# Side-chain requirements of a minibinder for UPF0125 protein JSR36_01940

The target was the UPF0125 protein JSR36_01940 from Pseudomonadota.

Target sequence: MSGAPDKGCTVAYATPGRQFLWPLRLPAGASIGDALAAARAQAGDAGEAVPWDRALVGIFGQVRRRSDGFADGDRIEIYRPLAHDPRERRREQVARARRAGRGG

Starting minibinder: GKTVRLRLDFRDMPLSYRKKFFERVKKAVKKLAEEYKDDEDITITLDDSDPPVITAESDDDIDLEDIIEAGLLSNGVGISPFLKPEQ

Co-folded model of the target and the binder:
Amino acid sequence: MSGAPDKGCTVAYATPGRQFLWPLRLPAGASIGDALAAARAQAGDAGEAVPWDRALVGIFGQVRRRSDGFADGDRIEIYRPLAHDPRERRREQVARARRAGRGG
Amino acid sequence: GKTVRLRLDFRDMPLSYRKKFFERVKKAVKKLAEEYKDDEDITITLDDSDPPVITAESDDDIDLEDIIEAGLLSNGVGISPFLKPEQ
Repeated sequence: MSGAPDKGCTVAYATPGRQFLWPLRLPAGASIGDALAAARAQAGDAGEAVPWDRALVGIFGQVRRRSDGFADGDRIEIYRPLAHDPRERRREQVARARRAGRGG
Repeated sequence: GKTVRLRLDFRDMPLSYRKKFFERVKKAVKKLAEEYKDDEDITITLDDSDPPVITAESDDDIDLEDIIEAGLLSNGVGISPFLKPEQ
């Protein structure tokens, strides 16, 4: 039991069609990284598909660093990784379609 | 062609954060649309309705949701927890 007040948060991961939520209580000085580690431990098998180590993270839509702190009641969000720059994927998709005769 | 409409649902966000976050989304979508201004095939807009809707259109069969999500992330905004499909 610490002498400092705890703080609450929820770690969230969402993909199309699925949402994962891990409510946590952590020491007042805990970082986002601490929250992710605690959520991972709590998730066990349910968290196998979650990109705990490589995804961008944030709080209520704002991208943050894992070393950042969080406030009581914050939602710590894990954003699904995208394997490459979608703007470059867009250009590749268009070029591929044009070579296949799409313009004709 | 493809059209995607992404409805932003802020109900899980504390009320005090919603206006500031939506302003950040507006700025990020505007910047993303500008990044695609030279691509005649793709349009990206934000409708300031309730709920707000991001619309993207292309003649090609491309993953417009990934383009929007990745583009907003590169501008510091993560929208995936707030998305509801337009249906």

All structures and binding effects were computed rather than measured, and may be mistaken.

## The charged edge and the Phe60 loop

Trial 1 introduced K20G+D41G+D60E. In the binder, Lys20 had no stable contact, while Asp41 and Asp60 formed salt bridges with target Arg90. Predicted binding was essentially unchanged, and the starting design remained the running best. Both bridges disappeared and binder Tyr17 gained a hydrogen bond to target Asp74, so the bridges were either dispensable or compensated.

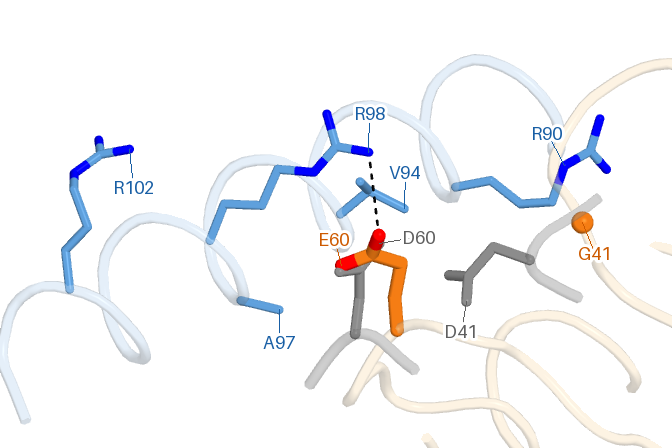
D60E and D41G near target Arg90, with old side chains in gray, new ones in orange and target residues in blue. The close-ups each come from a single predicted structure, whose polar contacts are dashed; the text counts only contacts that most of the models share.

Trial 2 combined D60E+S74E+F82Y. Besides the Asp60 bridge, this involved binder Ser74, which grazed target Arg87, and Phe82, which rested on target Phe60 and Gly61. The variant was predicted to bind more tightly and became the running best, carrying all three mutations forward. Glu60 kept the bridge, Glu74 found no stable partner, and Tyr82 packed against target Phe60, Arg75 and Glu77, hydrogen bonding to the latter two. A ring bearing a hydroxyl plausibly suited this partly aromatic, partly charged patch, although its effect was not isolated.

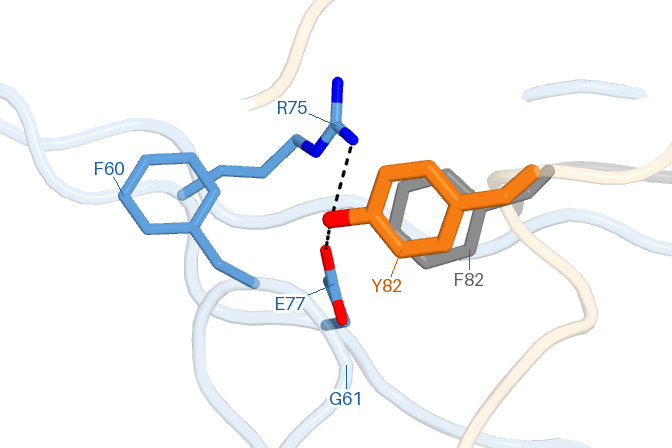
F82Y beside target Phe60, Gly61, Arg75 and Glu77.

In trial 3, E74R+G78A replaced the binder's unengaged Glu74 and its Gly78, which shared a backbone hydrogen bond with target Gly61. The pair was expected to hurt. Ala78 kept that bond and touched target Gly61 and Tyr79, but the new arginine lay near target Arg87, and binder Glu69 lost its bridge to target Arg80. Charge repulsion or crowding by the added methyl group could have been responsible.

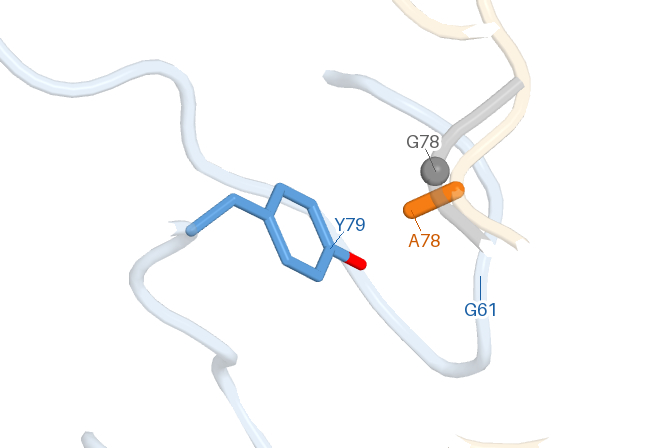
G78A beside target Gly61 and Tyr79.

## The binder helices against Gln62 and Arg80

Trial 4 tested R24E+D66E. Binder Arg24 lay against target Gln62, and Asp66 bridged to target Arg80 and Arg89 while touching Leu82. Predicted binding stayed level, leaving the running best in place. Glu24 still reached Gln62, and Glu66 kept only the Leu82 contact, suggesting that neither the charge at 24 nor these bridges were essential.

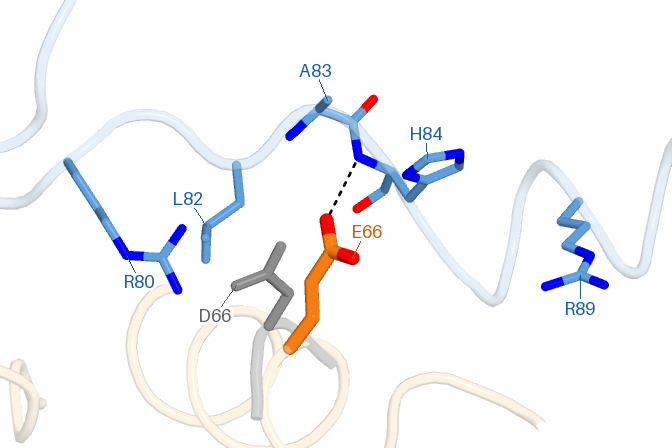
D66E near target Arg80, Leu82 and Arg89.

Trial 5, F21M+R24K, changed the binder residues resting on target Gly61 and Gln62, respectively. No appreciable change in binding was predicted. Met21 and Lys24 preserved those contacts, probably because each retained the hydrophobic or basic character of its predecessor.

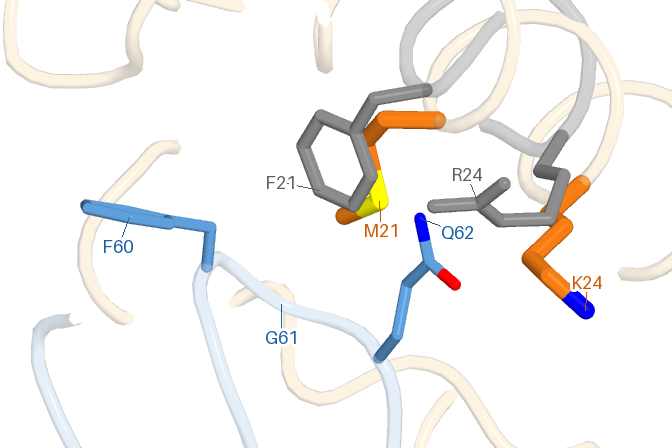
F21M and R24K beside target Phe60, Gly61 and Gln62.

## Around Arg75 and Tyr79

Trial 6 made D63E+Y82R. Binder Asp63 only brushed target Arg89, whereas Tyr82 packed and hydrogen bonded around target Phe60, Arg75 and Glu77. This variant was predicted to bind more weakly. Glu63 remained peripheral, but Arg82 lost the tyrosine's contacts and brought positive charge close to Arg75. A new bridge from binder Asp12 to Arg75 apparently did not make up the difference.

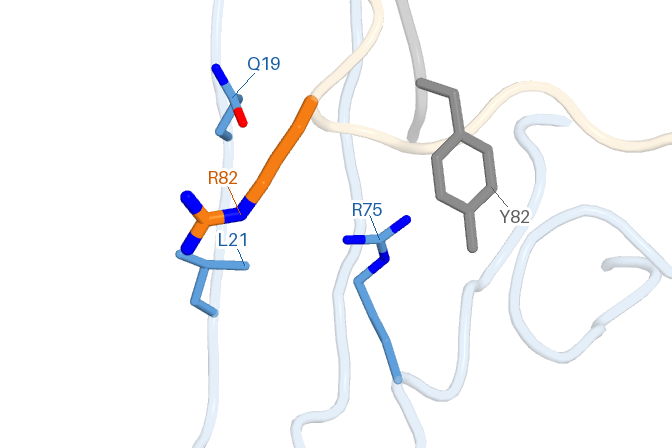
Y82R near target Gln19, Leu21 and Arg75, with the old binder laid onto the new pose.

In trial 7, M13R+L73V altered binder Met13, which lay on target Phe60, and Leu73, which lay on target Leu56 and Tyr79. Much weaker binding was predicted. Both replacements kept their partners, but binder Pro14 left Phe60 and Tyr82 disengaged from target Arg75. Arginine may have disturbed the hydrophobic cluster around Phe60, or valine, shorter and less suited to a helix, may have filled its site poorly.

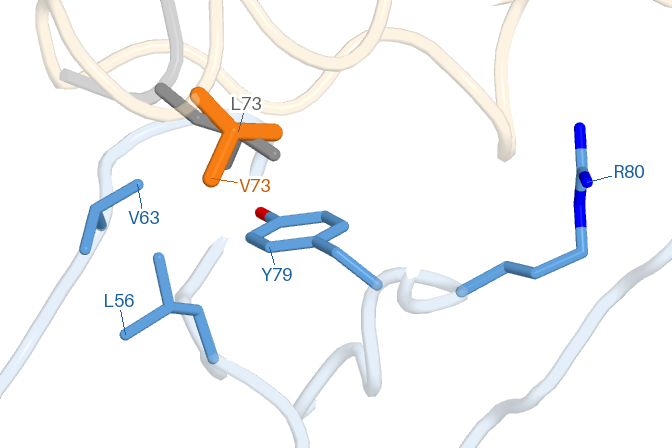
L73V beside target Leu56, Val63, Tyr79 and Arg80.

## Backbone pairing and neighboring loops

Trial 8 introduced I62V+D66R+G78P. Binder Ile62 touched target Gln93, Asp66 bridged to target Arg80 and Arg89, and Gly78 bonded to the backbone of target Gly61. The combination was expected to hurt. The binder shifted, with Val62 meeting target Arg90 and Arg66 lying against the like-charged Arg80. Proline, which has no amide hydrogen, lost the Gly61 bond, and the backbone bond between binder Gly76 and target Val63 also broke. Disrupted pairing and repulsion probably both contributed.

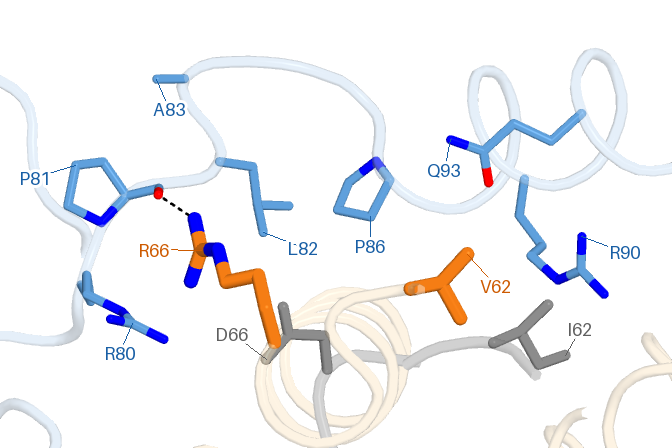
D66R and I62V near target Arg80, Pro81, Arg90 and Gln93.

Trial 9, I62T+D63Q+V77H, removed binder Ile62 from target Gln93 and replaced two marginal residues, Asp63 near target Arg89 and Val77 near target Gly61 and Val63. Predicted binding weakened. Thr62 and Gln63 made no lasting contacts, and His77 stayed marginal. Such small contact changes did not clearly explain the result.

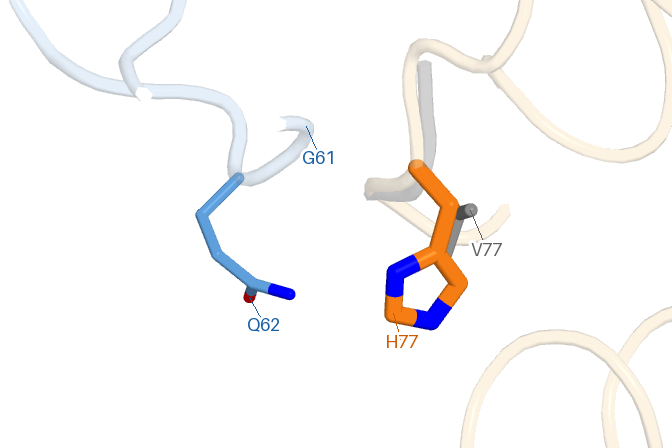
V77H beside target Gly61 and Gln62.

Trial 10 paired E35D+D66E, changing binder Glu35, which skimmed target Arg87, and again Asp66, the partner of target Arg80 and Arg89. The mutations were expected to be roughly neutral. Asp35 lost contact, Glu66 retained only target Leu82, and binder Glu74 settled against Arg87. Keeping acids near this basic surface may have mattered more than their exact pairing.

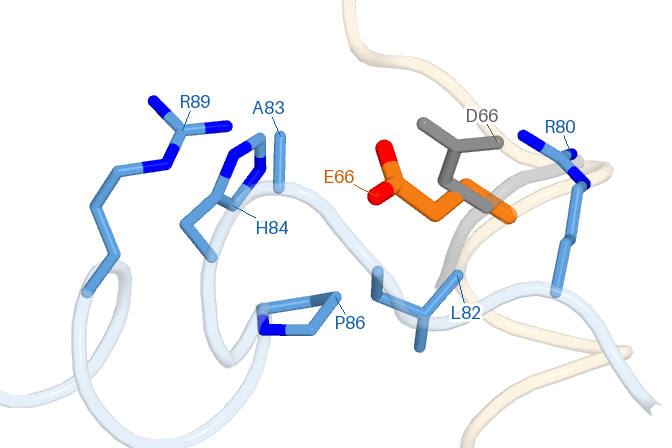
D66E near target Arg80, Leu82, Pro86 and Arg89.

In trial 11, R24E+E40N replaced binder Arg24, on target Gln62, and Glu40, which had no regular partner. The variant was predicted to bind about as well as the running best. Glu24 scarcely reached Gln62 and Asn40 only grazed target Arg90, consistent with both positions being peripheral.

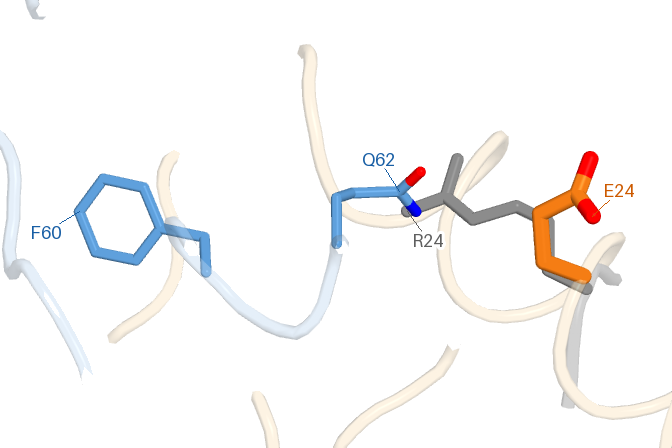
R24E beside target Phe60 and Gln62.

Trial 12 made Y17T+E69D+V77R. Binder Tyr17 rested on target Phe60, Glu69 bridged to target Arg80, and Val77 lay at the edge of target Gly61 and Val63. The mutations were expected to hurt severely. No reliable binding arrangement emerged, so new contacts could not be assigned. The lost ring, the shortened acid and the bulky charge between the backbone-bonding glycines were all possible causes.

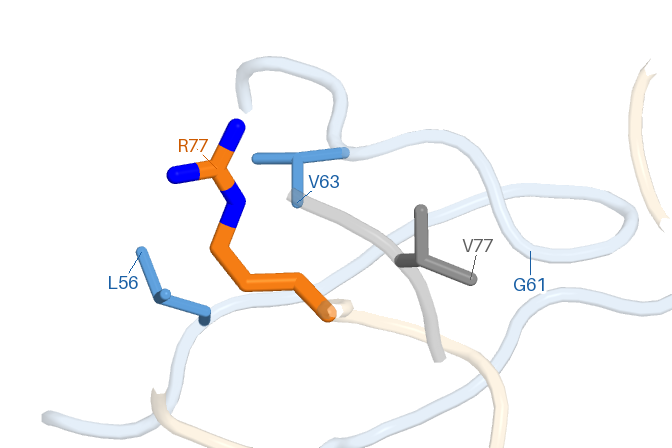
V77R near target Leu56, Gly61 and Val63.

## The target strands and flanking contacts

Trial 13, V77I+Y82Q, changed the binder's lightly engaged Val77 and its Tyr82, seated on target Phe60, Arg75 and Glu77. Weaker binding was predicted. Ile77 behaved much like valine, whereas Gln82 held no stable contact. A polar group without the ring thus seemed insufficient here.

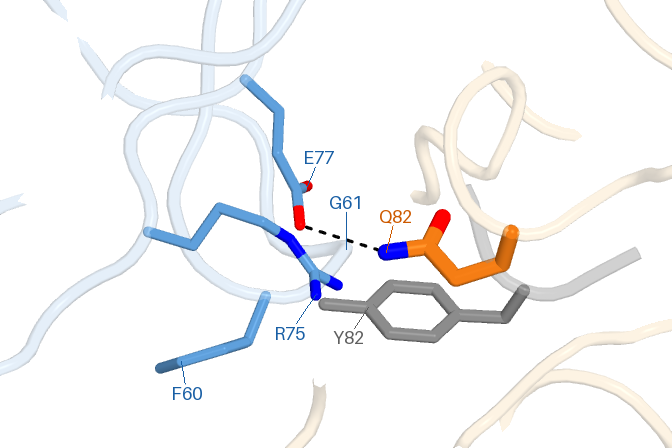
Y82Q beside target Phe60, Gly61, Arg75 and Glu77.

Trial 14 combined I42Y+L73M+Y82K. Binder Ile42 touched target Arg90, Leu73 covered target Leu56 and Tyr79, and Tyr82 occupied the same patch as before. This set was also expected to hurt. Tyr42 hardly reached Arg90, while Met73 kept the leucine's partners and added target Leu82. Lys82 found no partner, and binder Pro81 slid from target Glu77 and Tyr79 toward Ala14, again pointing to the missing tyrosine as a likely cause.

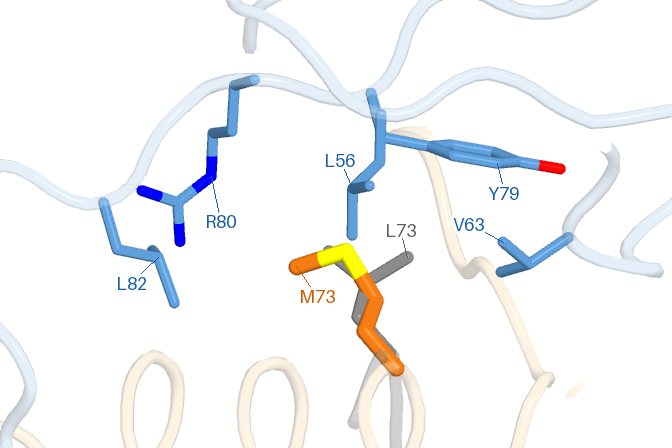
L73M beside target Leu56, Tyr79 and Leu82.

In trial 15, P14V+Y36W+D66E replaced binder Pro14, on target Phe60, Tyr36, glancing off target Pro86 and Arg87, and the bridging Asp66. The design was predicted to bind more weakly. Val14 and Trp36 had no stable contacts, while Glu66 traded the bridges for a backbone hydrogen bond to target Ala83. Since D66E had been tolerated earlier, the other two mutations were the likelier causes.

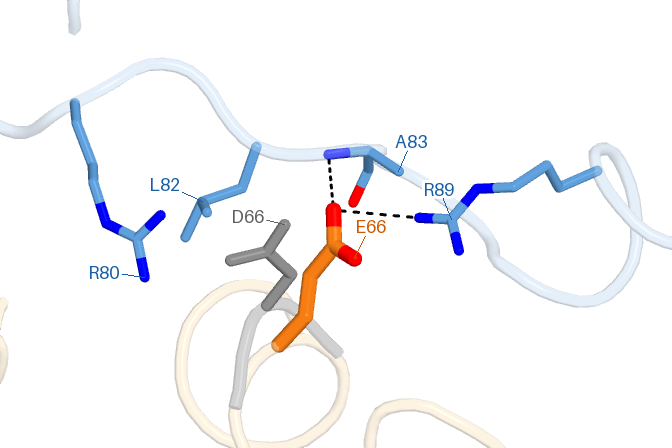
D66E near target Arg80, Leu82, Ala83 and Arg89.

Trial 16 introduced D59E+P81F. Binder Asp59 had no stable contact, and Pro81 lay on target Glu77 and Tyr79. The variant was predicted to bind more tightly and became the running best. Glu59 remained unengaged, while Phe81 kept the proline's partners and extended across target Ala12, Tyr13, Ala14 and Arg75. The larger ring probably helped by burying more of the strand surface, although the mutations were not tested separately.

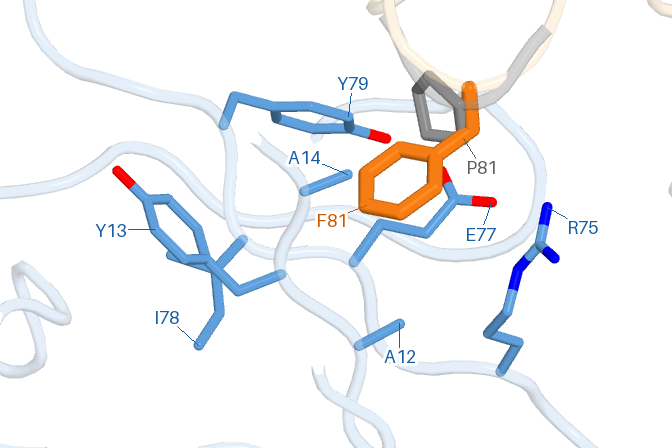
P81F beside target Ala12, Tyr13, Ala14, Arg75, Glu77 and Tyr79.

## What the predictions favor

The best design overall came from trial 16. It carried D59E+D60E+S74E+P81F+F82Y and was predicted, with a confidently modelled interface, to bind much more tightly than the starting design.

Final sequence: GKTVRLRLDFRDMPLSYRKKFFERVKKAVKKLAEEYKDDEDITITLDDSDPPVITAESEEDIDLEDIIEAGLLENGVGISFYLKPEQ

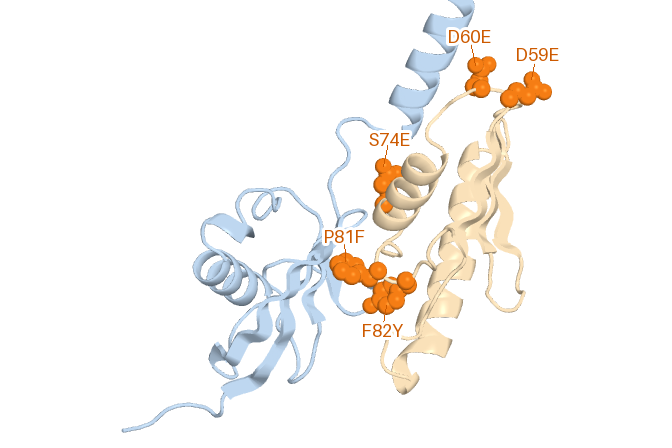
The final complex, with the target in pale blue, the binder in pale orange and side chains that differ from the start as orange spheres.

The predictions favored two adjacent aromatic residues in the binder: Phe81 across the target strands, and Tyr82 packing on target Phe60 while hydrogen bonding to Arg75 and Glu77. They also favored keeping binder Met13, Pro14 and Tyr17 around Phe60, Leu73 on target Leu56 and Tyr79, and Gly76 and Gly78 paired with the backbone of target Val63 and Gly61.

Acidic side chains suited the target's basic face, where the final binder placed Asp66 and Glu69 against Arg80, Glu35 and Glu74 against Arg87, and Asp39 against Arg90. Several individual bridges appeared dispensable, and binder positions 21 and 24 tolerated the substitutions tried.

Because mutations were always combined, the cautions are inferences. The predictions argued against arginine at binder positions 13, 66, 74 and 77, replacing Gly78, shrinking Tyr17 or Leu73, and exchanging Tyr82 for a flexible polar or basic residue.